# Side-chain changes in a minibinder for a Haladaptatus DUF7344 protein

The target is a DUF7344 domain-containing protein from an unclassified Haladaptatus.

Target sequence: MSSDFTGVPGANSKNDDVHSDDLDAMMAVLADYRRRYVLYHLRNCETPVEREELADRIIDWDDRTTEHDKPDVLTELHHKHIPKLEEAGIIERDGERVLLDESDVPITSYLDLIRELEPSTSF

Starting minibinder: SEEEEAELEEAKERLIAALREVFADNPEALERALRLFRRAKSPRGYALVLVAGVAVATRHKDDEEIDELFDRYGFREMARAFYRLYRRQQ

A model of the two together, with the target as the first chain:
């Protein structure tokens, strides 16, 4: 039985069959809006992307930060956000740059749904 | 089965109740979330509504606040319920 959101037949054609831990982990990772901003930017630009560019996007999109906060934003990116995204298998590192890794997780579908519910902002 | 149908309905009821509470002060966000919920037709669809609703409801919260919301509304339990039902339908 299929639905409007899932139409996968019983064939073994995709690698998204085992996802209980993925849903739990994905909720926790995507709950932080700054991590979502990172992913929105990575989806919309040429990758790999420098961490400083990601910090700039967080500052641009987060109405609670300014350029004076950039060192703290970079620290959080380096020590918290990038590691959590990497542990979830959503991004890869390329030296000091990062890029999306969608091989194991269909992050685009989750981001599309989340964007429908976000406040009206440019992503 | 009757047990699966009851489990699904219970998870759906918990999800819609949680959406109404977390978006109580934001009727536009609530209406968007309820519209998405009404369009879902599978356990995976409801799980995706849950992921999206949680992500938006936790905006501007730190990790501790997010963990408290997860505990308060049982988001992890809801996700596991929807995933179990999704697996059985494969």

All structures and outcomes here are computed, with effects on binding read from models of the complex rather than measured.

## Trial 1: Arg76 to Lys and Tyr86 to Phe

What do two conservative changes in the binder's fifth helix do?

Result: Predicted affinity is lower, so the starting sequence remains the working design. Arg76 only grazes the target's Asp24 and Met27, while lysine rests against Asp24. Removing the Tyr86 hydroxyl ends a faint contact with target Asp16, and binder Tyr83 leaves target Ser20. These small shifts do not clearly explain the decline.

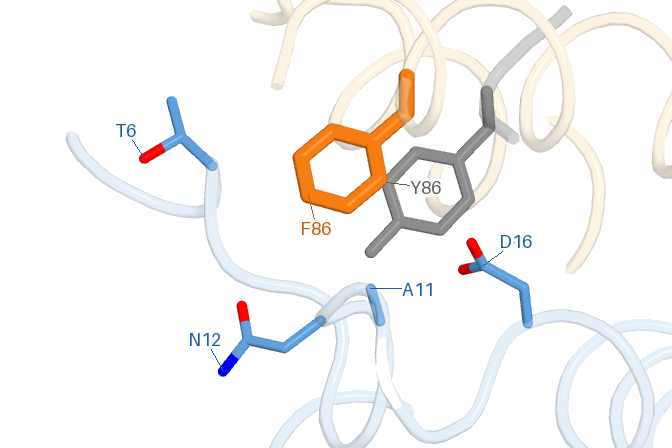
Tyr86 to Phe near target Asn12 and Asp16, with the old side chain gray, the new one orange and target residues blue. Dashes in these pictures mark polar contacts in a single prediction; only those that persist from model to model count as bonds in the text.

## Trial 2: Lys61 to Glu and Phe75 to His

How does the binder respond to a reversed loop charge and a more polar ring in helix 5?

Result: The pair is predicted to impair binding severely. Beforehand, Lys61 has no stable contact and Phe75 just brushes target Met27. The variant cannot be placed reliably on the target, so there are no new contacts to show which change matters.

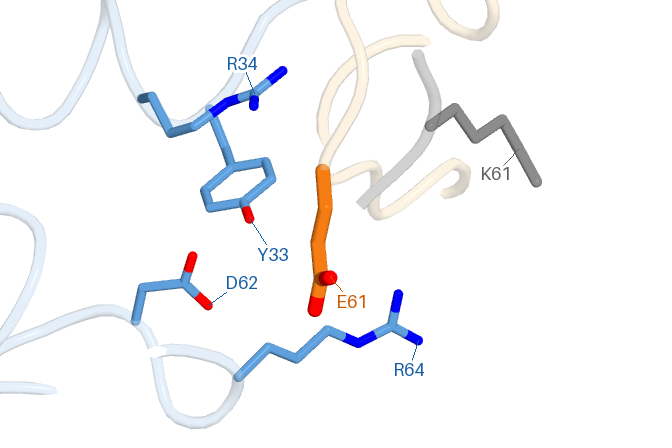
Lys61 to Glu, overlaid on the working design's pose, near target Tyr33, Arg34, Asp62 and Arg64.

## Trial 3: Arg44 to Lys and Leu50 to Val

What if two helix 3 residues change shape but keep their chemical class?

Result: Predicted binding is reduced. Arg44 forms a salt bridge with target Asp16, whereas lysine lies along target Phe5, Thr6 and Val8 and hydrogen-bonds to the Phe5 backbone. Leu50 sits against target Met27, which the shorter valine hardly reaches. Losing either the charge pair or the hydrophobic contact could be responsible.

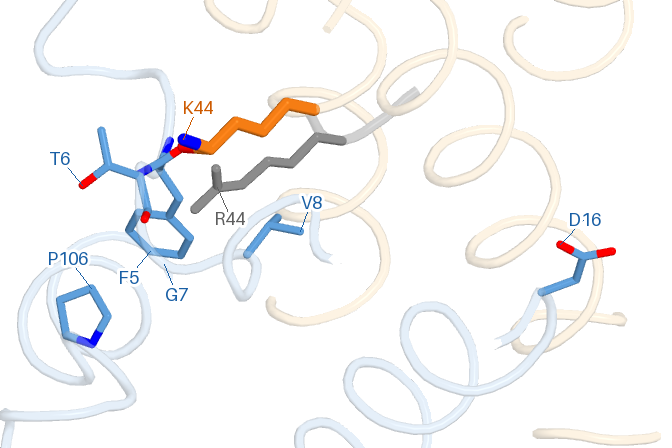
Arg44 to Lys, with target Phe5, Thr6, Val8 and Asp16.

## Trial 4: Ala40 to Gly and Leu48 to Val

What comes of trimming side chains in helix 3 and the loop before it?

Result: The combination is predicted to be deleterious. Glycine lacks the methyl group that Ala40 sets against target Phe5, although Val48 keeps leucine's contacts with target Tyr110 and Leu113. Binder Arg59 also loses its salt bridge to target Glu118. Thinner packing is a plausible cause, but neither change is tested alone.

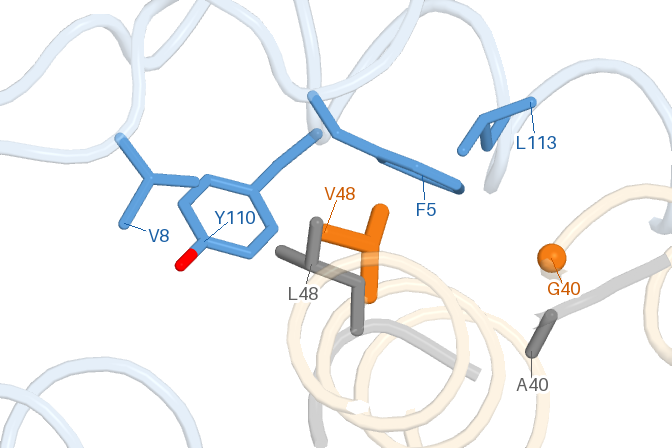
Leu48 to Val and Ala40 to Gly, with target Phe5, Val8, Tyr110 and Leu113.

## Trial 5: Ala55 to Trp

How does a large aromatic ring fare late in helix 3?

Result: Predicted affinity is far lower. Ala55 nestles against the target's Arg36 and Ile114, and its backbone hydrogen-bonds to that arginine. With tryptophan, no dependable model of the complex emerges. The likely reason is that a site fitting a methyl group has no room for a double ring.

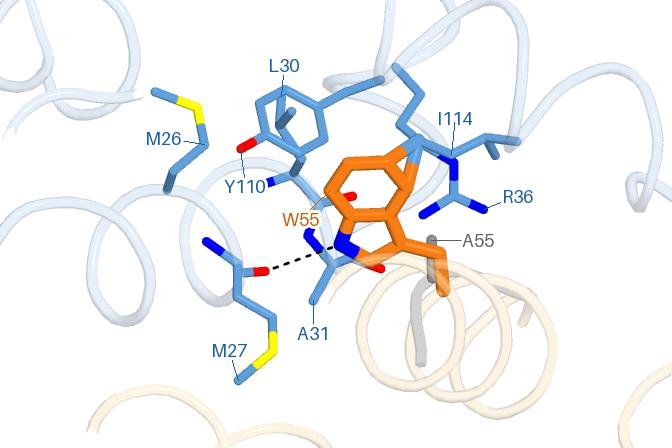
Ala55 to Trp among target Met27, Leu30, Arg36 and Ile114.

## Trial 6: Ala55 to Arg and Ile66 to Pro

What about arginine at the same position, together with proline in helix 4?

Result: These changes are predicted to be highly damaging. In the working design, Ala55 meets target Arg36 and Ile66 touches target Ala31, but the variant's placement is too uncertain to read. Arginine may crowd and repel the target's arginine, while proline, lacking a backbone amide hydrogen, may disrupt the helix.

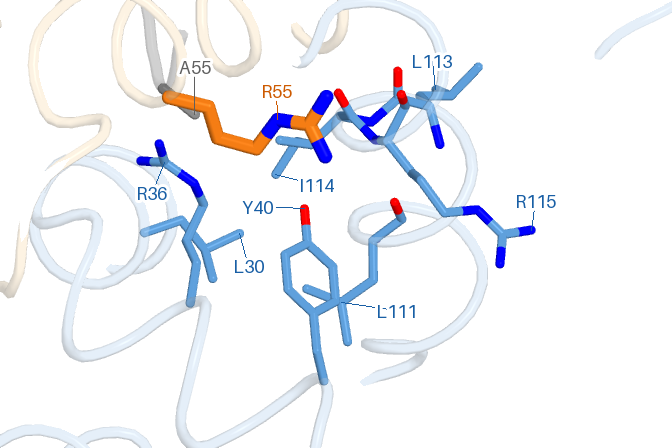
Ala55 to Arg, overlaid on the working design's pose, near target Leu30, Arg36 and Ile114.

## Trial 7: Leu48 to Lys and Phe70 to Leu

What happens with a new positive charge in helix 3 and a smaller hydrophobic residue in helix 4?

Result: Predicted binding is improved, and both changes enter the working design. Leu48 offers only nonpolar contact with target Tyr110 and Leu113. Lys48 lies against the target's Phe5 and Tyr110, forms salt bridges with its Asp4 and Asp16, and hydrogen-bonds to its Ser109 and the backbone of Ala11.

Lysine seems to suit this site because its hydrocarbon stem can run past aromatic rings while its charged tip reaches acidic partners. Leu70 keeps phenylalanine's contacts with target Met27 and Ala28, though its share of the gain cannot be separated out.

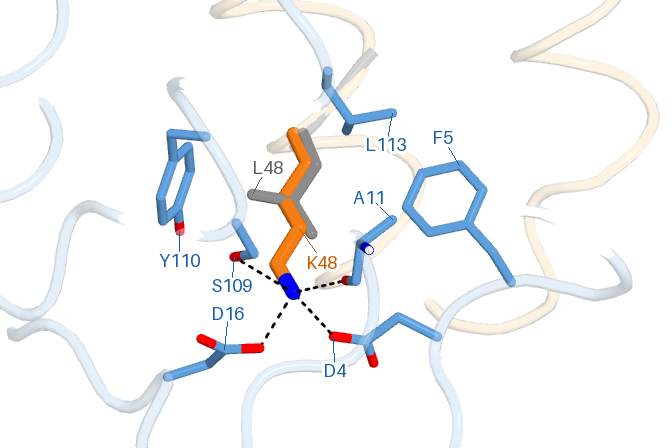
Leu48 to Lys, with target Asp4, Phe5, Ala11, Asp16, Ser109 and Tyr110.

## Trial 8: Tyr83 to Val

What is the effect of replacing a helix 5 ring with a small branched side chain?

Result: Predicted binding is essentially unchanged, and the working design keeps tyrosine. Tyr83 contacts target Val18 and Leu23 and hydrogen-bonds to the Val18 backbone. Valine gives up that bond but touches target Ser20 and Leu23, suggesting that the ring is dispensable.

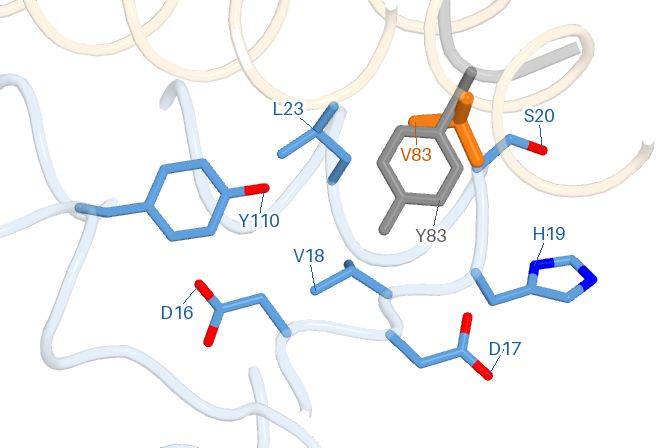
Tyr83 to Val near target Val18, Ser20 and Leu23.

## Trial 9: Arg39 to Gly and Tyr86 to Glu

What follows when helix 2 loses a positive charge and helix 5 gains a negative one?

Result: The pair is predicted to be neutral and is not carried forward. Gly39 loses arginine's packing against target Thr6 and Val8 but keeps the backbone-to-backbone hydrogen bond with Thr6, which needs no side chain. Glu86 drops tyrosine's hydrogen bond to target Asp17 and sits near the like charge of target Asp4. New contacts elsewhere, including binder Ala33 with target Leu117, may compensate.

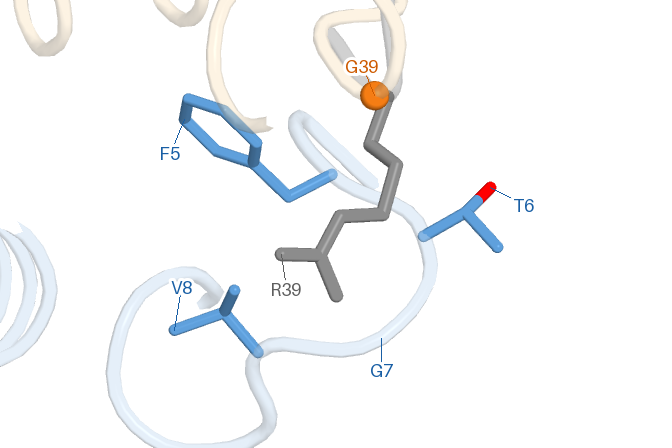
Arg39 to Gly beside target Phe5, Thr6, Gly7 and Val8.

## Trial 10: Lys41 to Arg

Does it matter which basic residue occupies the loop before helix 3?

Result: Predicted affinity is about the same, so lysine stays. Both residues lean on target Phe5 and Thr6 and make a main-chain hydrogen bond with target Asp4. Arginine adds a hydrogen bond to Thr6, perhaps worth little because water can satisfy the same groups.

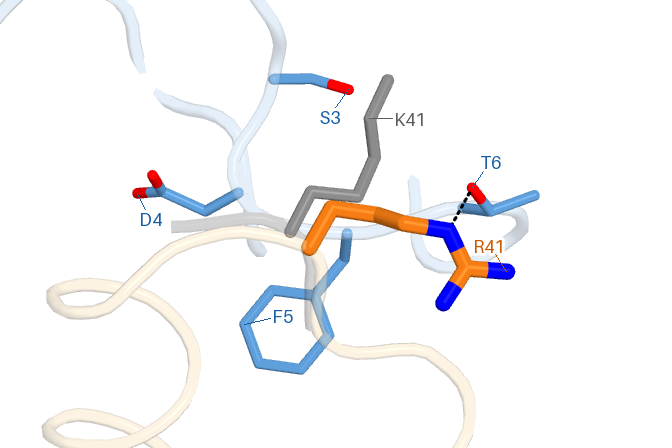
Lys41 to Arg, with target Ser3, Asp4, Phe5 and Thr6.

## Trial 11: Gly45 to Tyr

What does adding a ring early in helix 3 do?

Result: The change is predicted to impair binding. Gly45 skims target Asp4 and Phe5, while tyrosine reaches target Leu113. Despite some gains elsewhere, binder Leu36 and Arg39 both lose target Val8, and Arg39 loses its backbone bond to target Thr6. The ring may push the target's N-terminal loop aside.

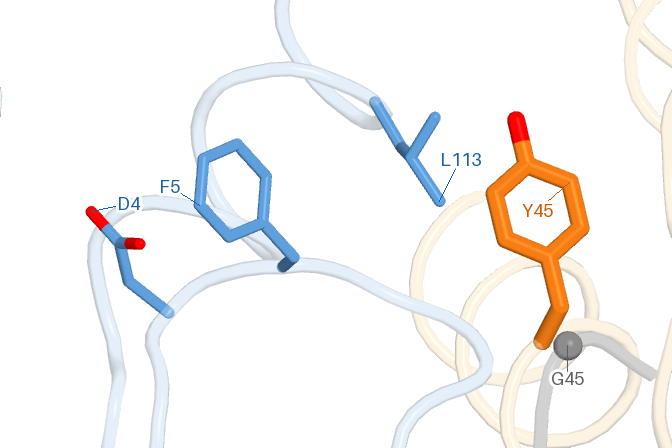
Gly45 to Tyr near target Asp4, Phe5 and Leu113.

## Trial 12: Ala79 to Leu

How does a longer hydrophobic side chain fare in helix 5?

Result: Predicted affinity is higher, and Leu79 joins the working design. Alanine touches only target Leu23, whereas leucine spans both Leu23 and Met27, a turn apart on one target helix. It probably fills spare room over this nonpolar patch. Nearby, binder Tyr83 gains a hydrogen bond to target Tyr110, and target Asp17 trades its bonds with binder Arg44 and Tyr86 for a salt bridge with binder Arg87.

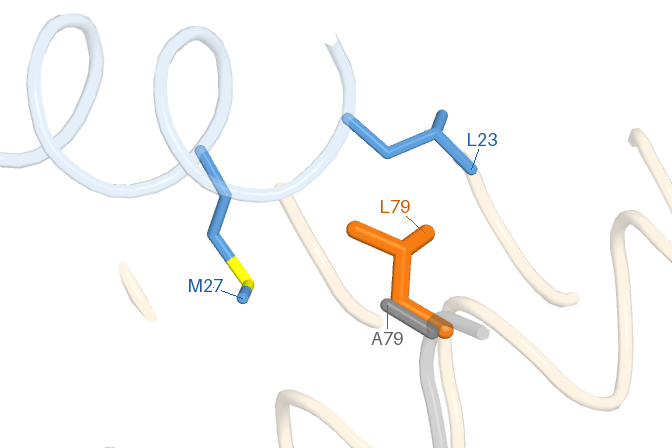
Ala79 to Leu, with target Leu23 and Met27.

## Trial 13: Ala33 to Thr and Arg39 to Glu

What do an added hydroxyl and a charge reversal do in helix 2?

Result: Together they are predicted to be tolerated, with no gain, and neither is kept. Thr33 touches target Leu117 more lightly than alanine does. Glu39 loses target Val8 but, like glycine earlier, preserves the backbone bond to target Thr6. Side-chain identity appears to matter little at position 39.

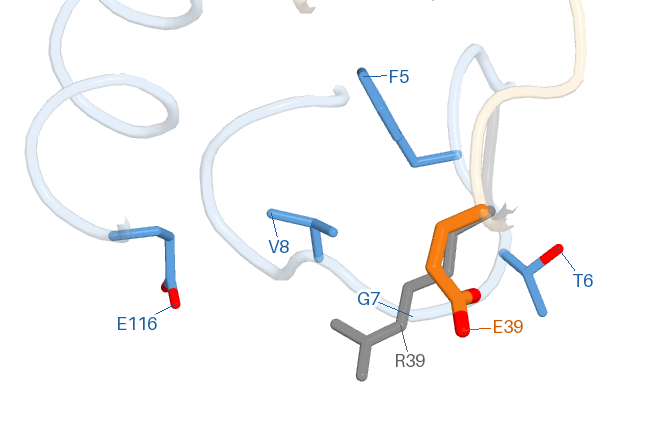
Arg39 to Glu near target Thr6, Val8 and Glu116.

## Trial 14: Ala55 to Ile

What happens with a medium-sized, branched side chain at this helix 3 position?

Result: Predicted binding is sharply reduced. Ala55 now contacts just target Ile114, and isoleucine adds the target's Met27, Leu30 and Arg36. However, binder Val51 loses target Met27 and binder Val56 loses target Glu118. The added bulk may wedge neighbouring contacts apart, consistent with the tryptophan and arginine trials. A residue can touch more of the target while the interface as a whole suffers.

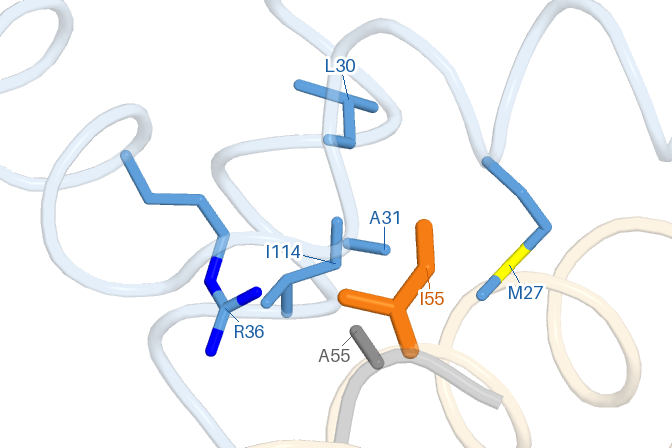
Ala55 to Ile among target Met27, Leu30, Ala31, Arg36 and Ile114.

## Trial 15: Ala6 to Arg

What does a new positive charge in the binder's first helix do?

Result: It is predicted to be neutral, and alanine remains. Neither residue makes lasting contact with the target, which probably explains the indifference.

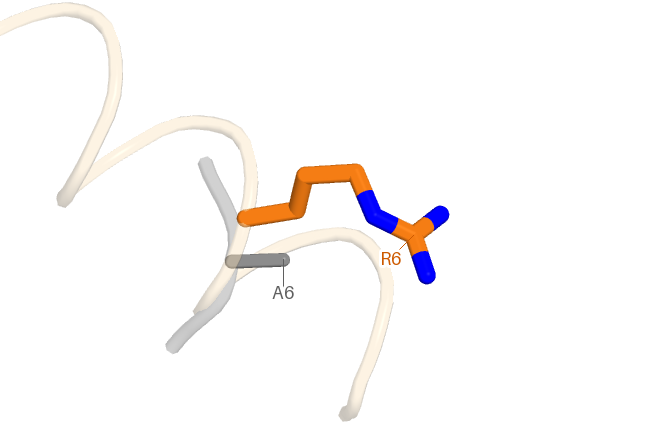
Ala6 to Arg, with no target residue near enough to draw.

## Trial 16: Leu36 to Glu

What if an acidic residue replaces a hydrophobic one in helix 2?

Result: Predicted affinity is lower. Leu36 rests against the target's Leu113, Glu116 and Leu117. Glutamate still touches both leucines, but brings a charge onto that oily surface and close to the negative Glu116. Both effects are likely to be costly, and binder Arg39 also loses its hold on target Thr6 and Val8.

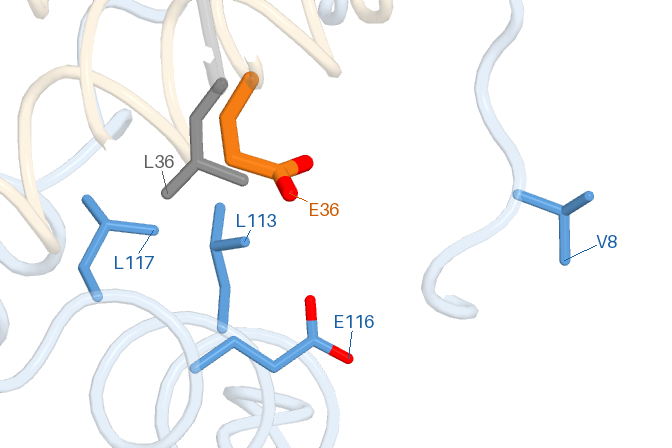
Leu36 to Glu, with target Val8, Leu113, Glu116 and Leu117.

## Trial 17: Ala47 to Leu and Val51 to Tyr

How does the binder respond to two larger residues a turn apart in helix 3?

Result: The pair is predicted to be strongly deleterious. Ala47 scarcely reaches target Tyr110, while leucine meets target Val8. Tyr51 keeps valine's contacts with target Met27 and Tyr110, adding target Leu30 and a hydrogen bond to the target's Pro9 backbone. Meanwhile, binder Arg32 and Arg39 lose their bonds to the target backbone at Leu117 and Thr6. Bulk from either change may shift how helix 2 meets the target.

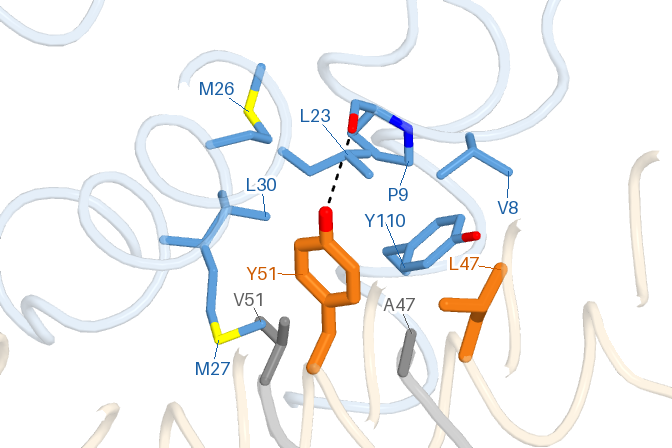
Val51 to Tyr and Ala47 to Leu, with target Val8, Pro9, Met27, Leu30 and Tyr110.

## Trial 18: Lys41 to Arg and Arg87 to Ala

What results from pairing the loop arginine with a shortened side chain in helix 5?

Result: Predicted binding is effectively unchanged, and neither change is adopted. Arg41 again adds a hydrogen bond to target Thr6. Ala87 gives up a salt bridge to target Asp17 and a bond to the target's Val18 backbone. Binder Arg44 and Tyr86 resume their bonds with Asp17, which may cover the loss.

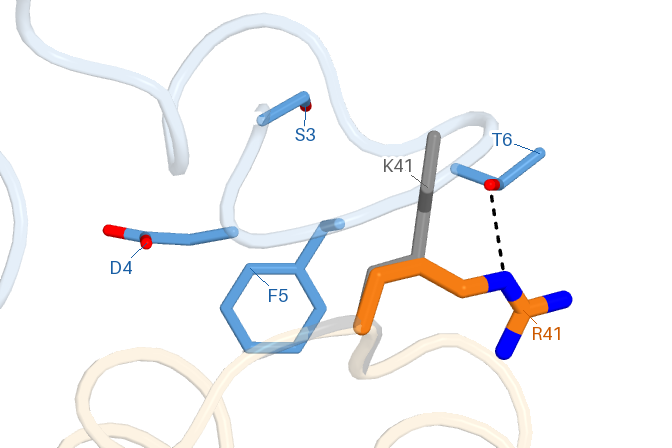
Lys41 to Arg beside target Ser3, Asp4, Phe5 and Thr6.

## The final design: Leu48 to Lys, Phe70 to Leu and Ala79 to Leu

The best design comes from trial 12, and its predicted binding is greatly improved over the start, with a confidently modelled interface.

Final sequence: SEEEEAELEEAKERLIAALREVFADNPEALERALRLFRRAKSPRGYAKVLVAGVAVATRHKDDEEIDELLDRYGFREMLRAFYRLYRRQQ

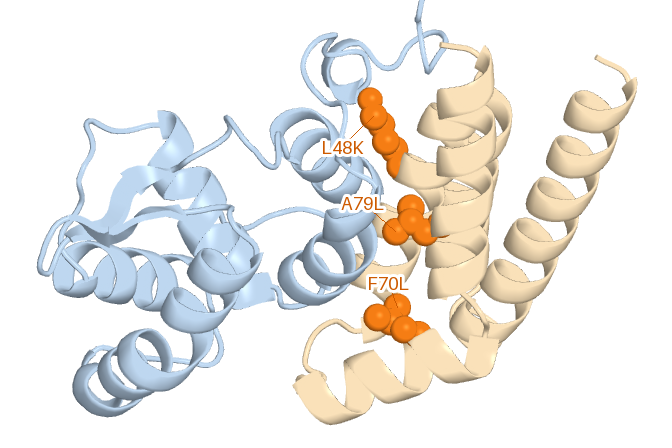
The whole final complex, with the target pale blue, the binder pale orange and the changed side chains Lys48, Leu70 and Leu79 as orange spheres.

## What this target wants from a binder

The predictions favor a closely fitted hydrophobic centre. Binder Val51, Val54, Leu70, Phe75 and Leu79 gather around target Met27, with leucine preferred to alanine at 79. Binder Leu36, Ala52, Ala55 and Val56 cover the target's Leu113, Ile114 and Leu117.

Around that centre, the models favor complementary charges. Lys48, introduced alongside Leu70, joins binder Arg44 in pairing with target Asp4 and Asp16. Binder Arg59 and Arg80 meet target Glu118 and Asp24, and binder Asp63 meets target Arg35 and Lys84. Binder positions 39 and 41 hold the target's N-terminal loop through backbone bonds and, like 83 and 87, accept the substitutions tried.

The predictions argue most clearly against enlarging binder Ala55. They also disfavor an acid at 36, a large ring at 45, added bulk at 47 and 51 together, and the paired trims at 40 and 48 or 44 and 50. Extra size appears to help where it fills available space, as at 79, and to hurt where it displaces the contacts around helix 3.